User: Here are a nanobody and its target, the integron cassette protein Hfx-Cass5 domain-containing protein from an unclassified Flavobacterium.

Target: MTDAIAEIGIDDMGRLFVRPAQQTFPHIYRTASEVHWDAARGYLYAPAALKGWTRQQWYSHIIDVVRLEAYCMLEVTAATRFINLEEGFGS

Starting nanobody: QVQLVESGGGLVQAGGSLRLSCVVSGSVTRVISLGWYRQAPGKQRELVAAIVGSFLEIYVDSVKGRFTISKDNAKKTVYLQMNSLKPEDTADYFCNLRRKTSGTTNVWGQGTQVTVSS

How does the starting design sit?

Reply: With each chain numbered sequentially, the binder's CDR1 lies along the target loop carrying E86, E87 and F89. CDR2 meets the target's helical R55, Q56 and Y59, as well as V76, F82 and L85. CDR3 reaches target A78, T80, F82 and E86, and several framework residues gather around target F89. All structures and binding changes here are computational predictions, not measurements.

User: The first round changes binder V to R at position 31 and V to W at position 52. V31, in CDR1, has a backbone hydrogen bond with target E87 and touches F89; V52, in CDR2, rests against target F82 and L85. Would this variant bind better or worse?

Reply: Far worse, by prediction, so the starting design stays. No reliable pose emerges. Tryptophan may be too bulky here, but either mutation could be responsible.

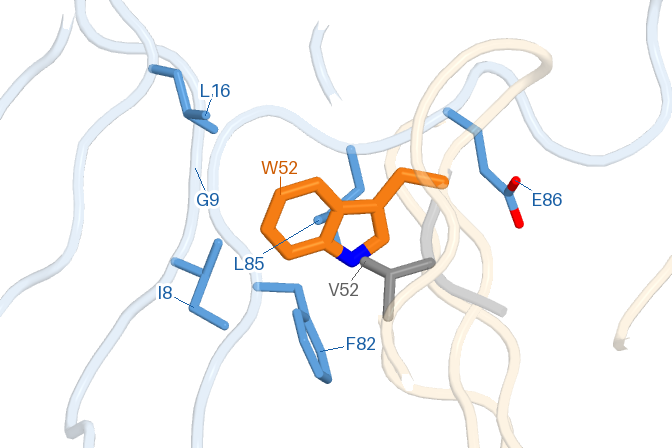
V to W at position 52, with the old side chain gray, the new one orange, and target residues including F82 and L85 blue. Only one of the repeated predictions is pictured each time, with dashes for its possible hydrogen bonds; some don't hold up in repeat predictions, and the text doesn't count them.

User: Next come L to M at position 34 and R to L at position 98. L34, in CDR1, touches target F89; R98, in CDR3, hydrogen bonds to the target backbone at A78 and T80 and touches F82. Is this predicted to be the better binder?

Reply: No, predicted worse. Both keep their aromatic partners, but leucine cannot supply arginine's hydrogen bonds, and binder I32, S33 and Y37 lose contacts. The missing bonds plausibly contribute, though neither mutation is isolated.

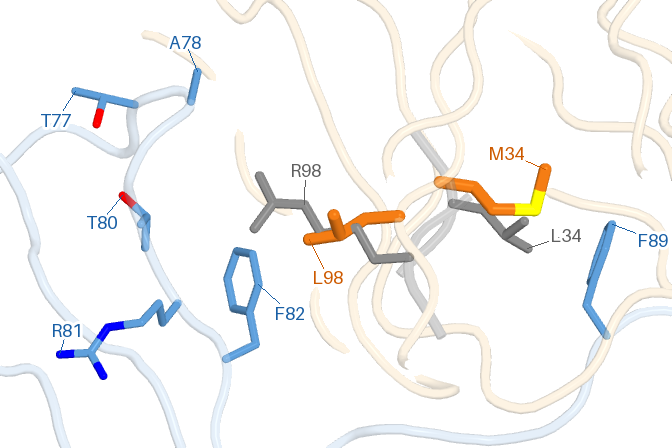
R to L at position 98 and L to M at position 34, with target A78, T80, F82 and F89.

User: Binder S54, in CDR2, only grazes target E87. With S to N at position 54, does the binder become less sticky?

Reply: No, it is predicted to be about equally sticky, and the mutation is not kept. N54 brushes target G88, and binder D61 no longer sits near the like-charged target E75. This peripheral spot seems to accept another small polar residue.

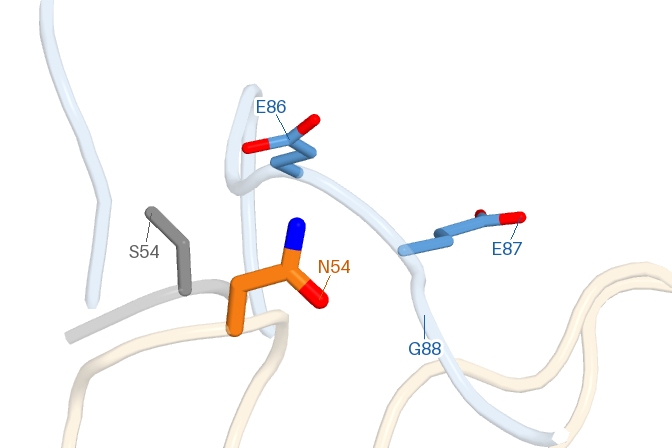
S to N at position 54, beside target E86, E87 and G88.

User: Binder G53, in CDR2, lightly touches target L85 and E87. Say whether G to W at position 53 raises binding.

Reply: It doesn't; predicted binding falls sharply, and there is no dependable pose. Glycine probably lets CDR2 approach the target loop closely, leaving no room for a large ring.

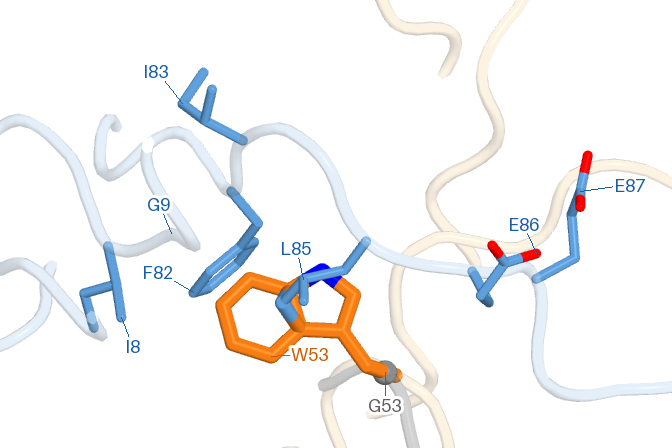
G to W at position 53, with target residues including F82, L85 and E87.

User: Now take V to A at position 52, where the binder's valine contacts target F82 and L85. Would it bind better or worse than the starting design?

Reply: Better, in the prediction, making it the best design so far. A52 keeps only F82. Binder S27 gains a hydrogen bond to the backbone of target G90, while binder L47 and L56 reach target T77 and I8, respectively. Some CDR1 contacts go, including R30's salt bridge with target E86. The smaller side chain may let the whole interface settle differently.

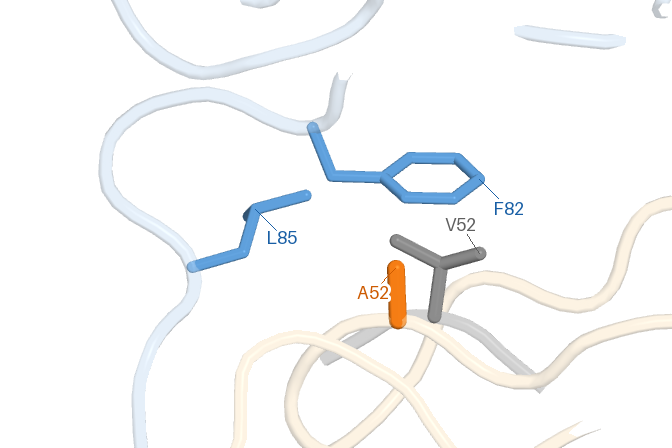
V to A at position 52, facing target F82 and L85.

User: On that design, try G to S at position 53 and E to D at position 57. Binder G53 skims target L85 and E87, and E57, also in CDR2, hydrogen bonds through its backbone to target Q56. Is this predicted to bind better?

Reply: No, predicted far worse. D57 keeps the bond and S53 presses on target L85, but binder S27 and V28 lose their hydrogen bonds to target G90 and F89. Even a small side chain at 53 may displace the loop, although D57 could share the blame.

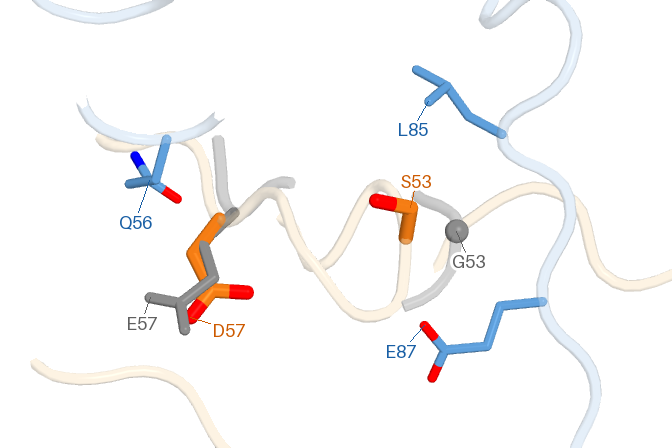
G to S at position 53 and E to D at position 57, with target Q56, L85 and E87.

User: In CDR1, V28 and V31 make backbone hydrogen bonds with target F89 and E87, respectively. With V to M at position 28 and V to K at position 31, is the binder less sticky?

Reply: Yes, it is predicted to be less sticky. K31 keeps its bond and adds a salt bridge to target E87, but M28 has no stable contact, and binder V24 and S27 let go of target F89 and G90. The new charge pair apparently cannot offset a looser hold on the loop.

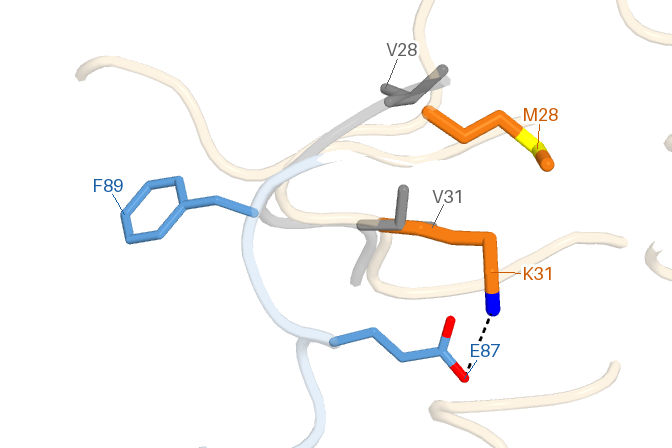
V to K at position 31 and V to M at position 28, with target E87 and F89.

User: Binder S54 grazes target E87, and K100, in CDR3, lies against target E86. Say whether S to A at position 54 with K to F at position 100 raises binding.

Reply: It doesn't; it lowers predicted binding. The contacts stay the same, so they don't explain the drop. Losing a positive charge beside acidic E86 could matter, as could losing serine's hydroxyl.

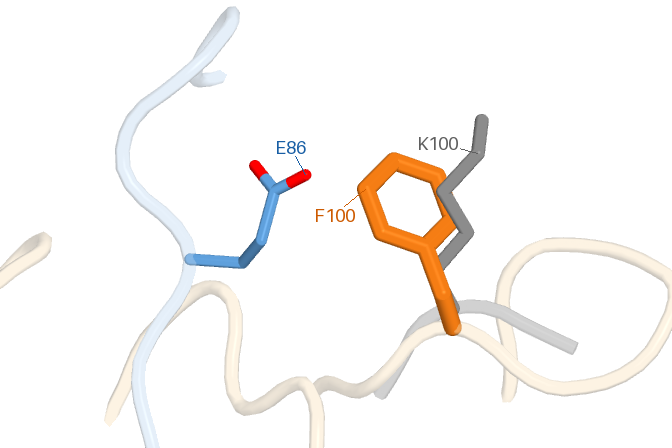
K to F at position 100, next to target E86.

User: This round makes T to V at position 104 and N to D at position 106. Neither CDR3 residue has a lasting target contact. Would binding be better or worse?

Reply: Better, as modelled, so both join A52 in the best design so far. Neither new residue engages the target. Elsewhere, binder I32 and D61 gain contact with target E86 and E75, respectively, while binder R98 loses its bond to target T80. The effect may be indirect; the contacts give no clear cause.

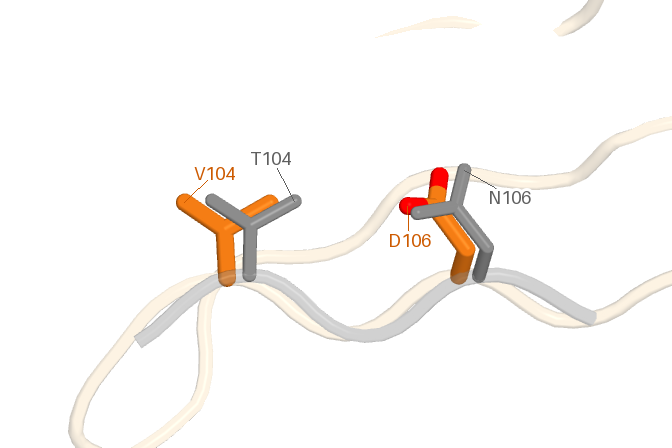
T to V at position 104 and N to D at position 106, with no target residue close enough to draw.

User: Next are I to L at position 32 and A to F at position 52. Both binder residues touch target F82, and I32, in CDR1, also meets E86. Is this the better predicted binder?

Reply: No, predicted far worse, with no trustworthy pose. Crowding at 52 would fit the earlier tryptophan and alanine results, though L32 may contribute.

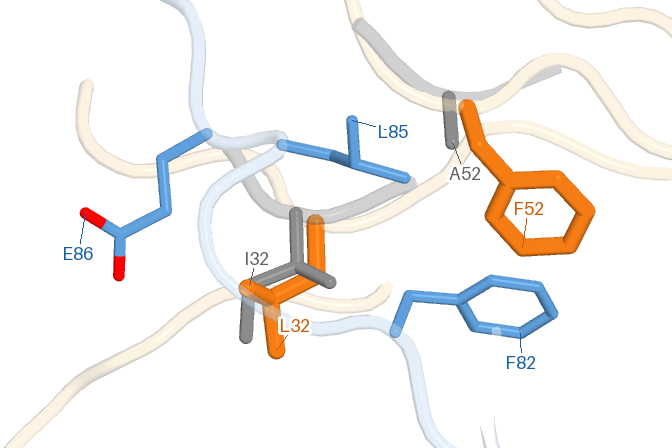
I to L at position 32 and A to F at position 52, with target F82, L85 and E86.

User: Binder S54 now has a backbone hydrogen bond to target E87, and I58, in CDR2, nestles among target Y59, V76 and F82. With S to L at position 54 and I to G at position 58, does stickiness fall?

Reply: Yes, predicted stickiness falls greatly. L54 leans on target E87, G58 scarcely reaches V76, and other losses include binder K71's salt bridge to target E87. Glycine probably leaves a hydrophobic patch unfilled, and leucine may suit its acidic neighbour poorly.

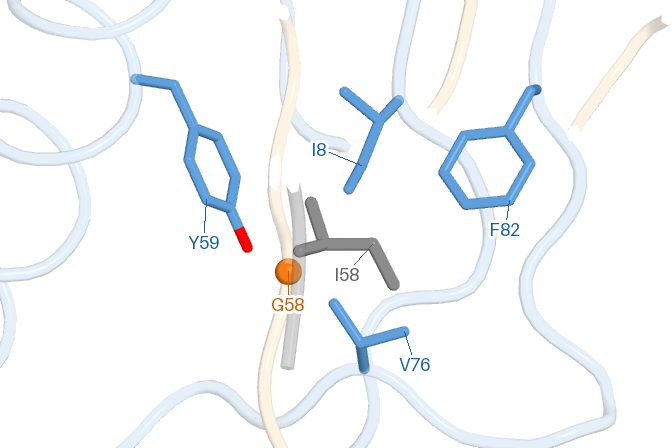
I to G at position 58, among target I8, Y59, V76 and F82.

User: Binder I58 covers that patch, while R98 now only brushes target T80. Say whether I to L at position 58 with R to N at position 98 raises binding.

Reply: It doesn't; computed binding drops. L58 keeps the patch and adds target I8, but N98 has no steady partner, and binder S27, I32 and L56 lose contacts. Either leucine's different shape or the shorter reach at 98 could shift the fit.

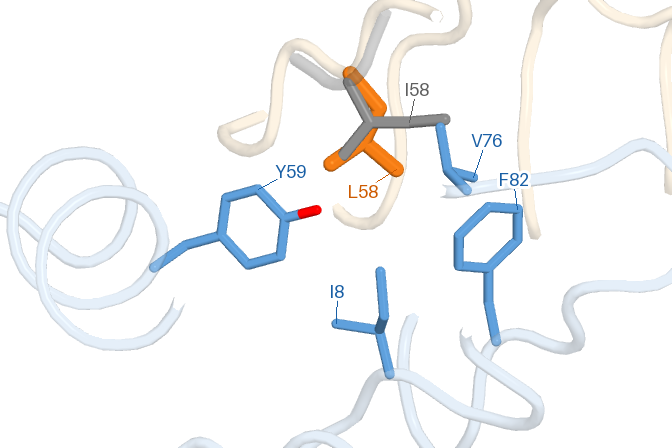
I to L at position 58, with target I8, Y59, V76 and F82.

User: Binder S33, in CDR1, sits against target F82. Would S to A at position 33 bind better or worse than the best design so far?

Reply: Worse, according to the prediction. A33 still touches F82, and only binder D61's contact with target E75 disappears. The hydroxyl may be useful, but the contacts don't show how.

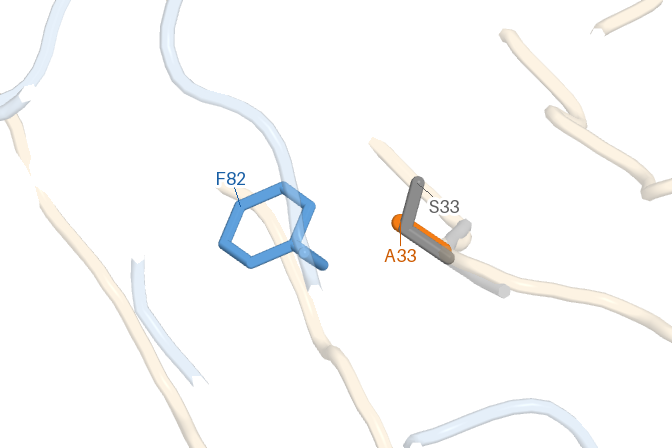
S to A at position 33, against target F82.

User: Consider I to V at position 32 and F to G at position 55. Binder I32 contacts target F82 and E86; F55, in CDR2, contacts target R55 and L85. Is this predicted to bind better?

Reply: Yes, predicted better, and it becomes the best design so far. V32 keeps E86, and G55 just skims target Q56. Although some contacts go, binder V31 regains target F89, and binder S54 trades its bond with target E87 for hydrogen bonds to the L85 backbone. Glycine may free CDR2 to pair with that backbone, but the two mutations cannot be separated.

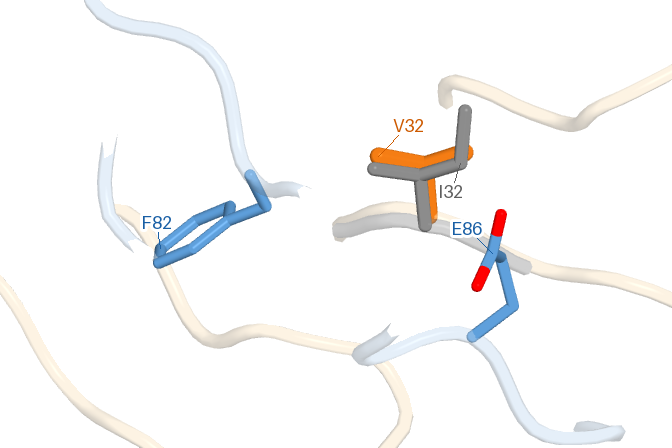
I to V at position 32, with target F82 and E86.

User: Binder S33 touches target F82, and the binder's own Y59, in CDR2, grazes target V76. With S to D at position 33 and Y to A at position 59, is it less sticky?

Reply: No, expected stickiness is about equal, and neither is kept. Both retain their contacts, while binder L56 and V78 pick up target F82 and F89, respectively. Both seem tolerated, unless their effects cancel.

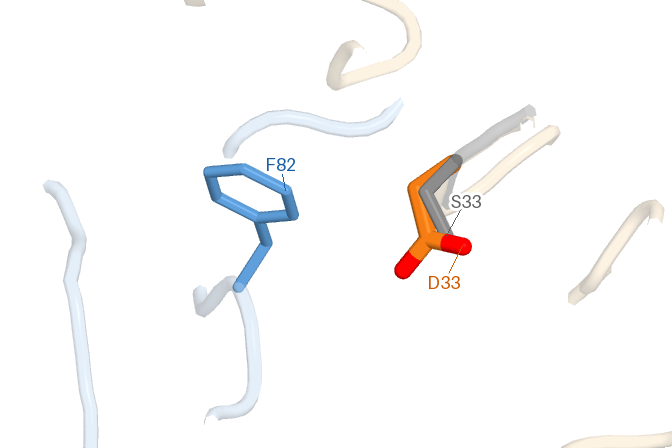
S to D at position 33, beside target F82.

User: Binder V32 and K100 both touch target E86, with K100 forming a salt bridge. Say whether V to I at position 32 with K to R at position 100 raises binding.

Reply: It doesn't; predicted binding is flat, so V32 and K100 stay. I32 still meets E86 and R100 preserves the salt bridge, suggesting that similar chemistry does the same job.

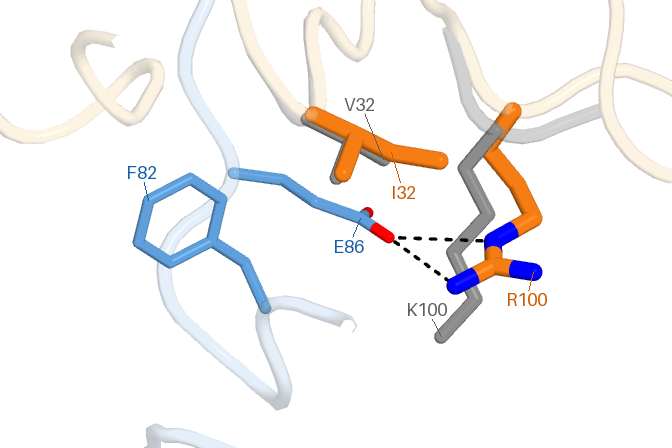
V to I at position 32 and K to R at position 100, with target F82 and E86.

User: Binder Y59 makes only glancing contact with target V76. Would Y to I at position 59 bind better or worse?

Reply: Far worse, by prediction, with no convincing pose. So slight a contact doesn't explain that. Since alanine appears tolerated alongside D33, isoleucine's branching near the backbone may disturb the binder's local shape.

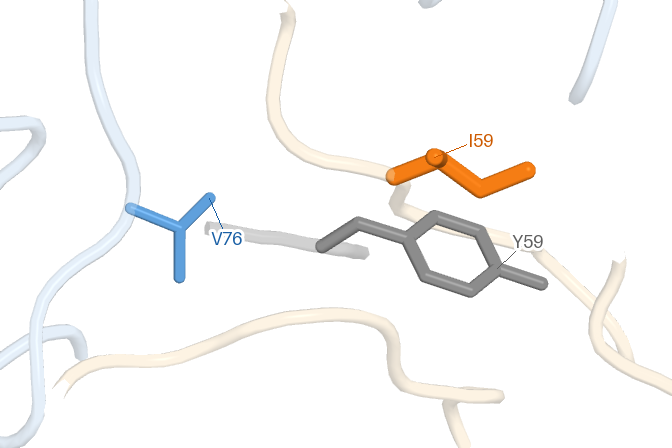
Y to I at binder position 59, near target V76.

User: Which design is best overall?

Reply: The one combining I to V at position 32, V to A at position 52, F to G at position 55, T to V at position 104 and N to D at position 106. It is predicted to bind far better than the start, with a confidently modelled interface.

Final nanobody: QVQLVESGGGLVQAGGSLRLSCVVSGSVTRVVSLGWYRQAPGKQRELVAAIAGSGLEIYVDSVKGRFTISKDNAKKTVYLQMNSLKPEDTADYFCNLRRKTSGVTDVWGQGTQVTVSS

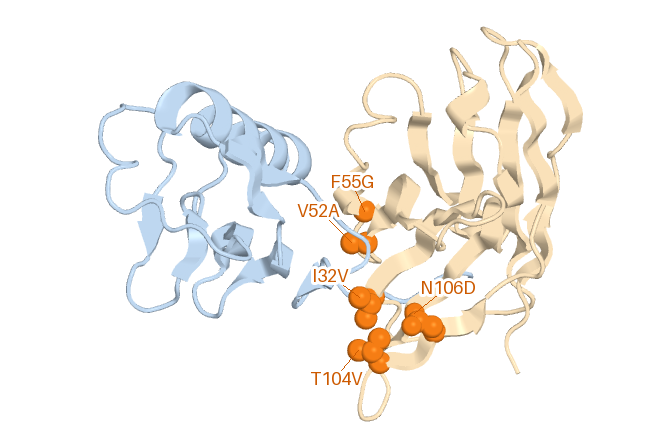
The final complex, with the target pale blue, the binder pale orange, and side chains that differ from the start as orange spheres.

User: What does this target want from a binder?

Reply: The predictions favor close backbone pairing with the target loop from L85 to S91, through binder V28, V31, G53 and S54, supported by hydrogen bonds from S27 and N73. Small CDR2 residues seem to suit this: alanine at 52, glycine at 53, a small polar residue at 54 and, at least alongside V32, glycine at 55.

They also favor hydrophobic cover, with binder I58 on target Y59, V76 and F82, and binder V24, V31 and L34 around target F89. A positive residue at binder position 100 complements target E86, and serine fares better than alanine at binder position 33.

The clearest things to avoid in the binder are bulk at 53 and isoleucine at 59. Paired mutations also argue, less directly, against aromatics at 52, long side chains at 28 and 31, stripping the side chain from 58, and replacing R98.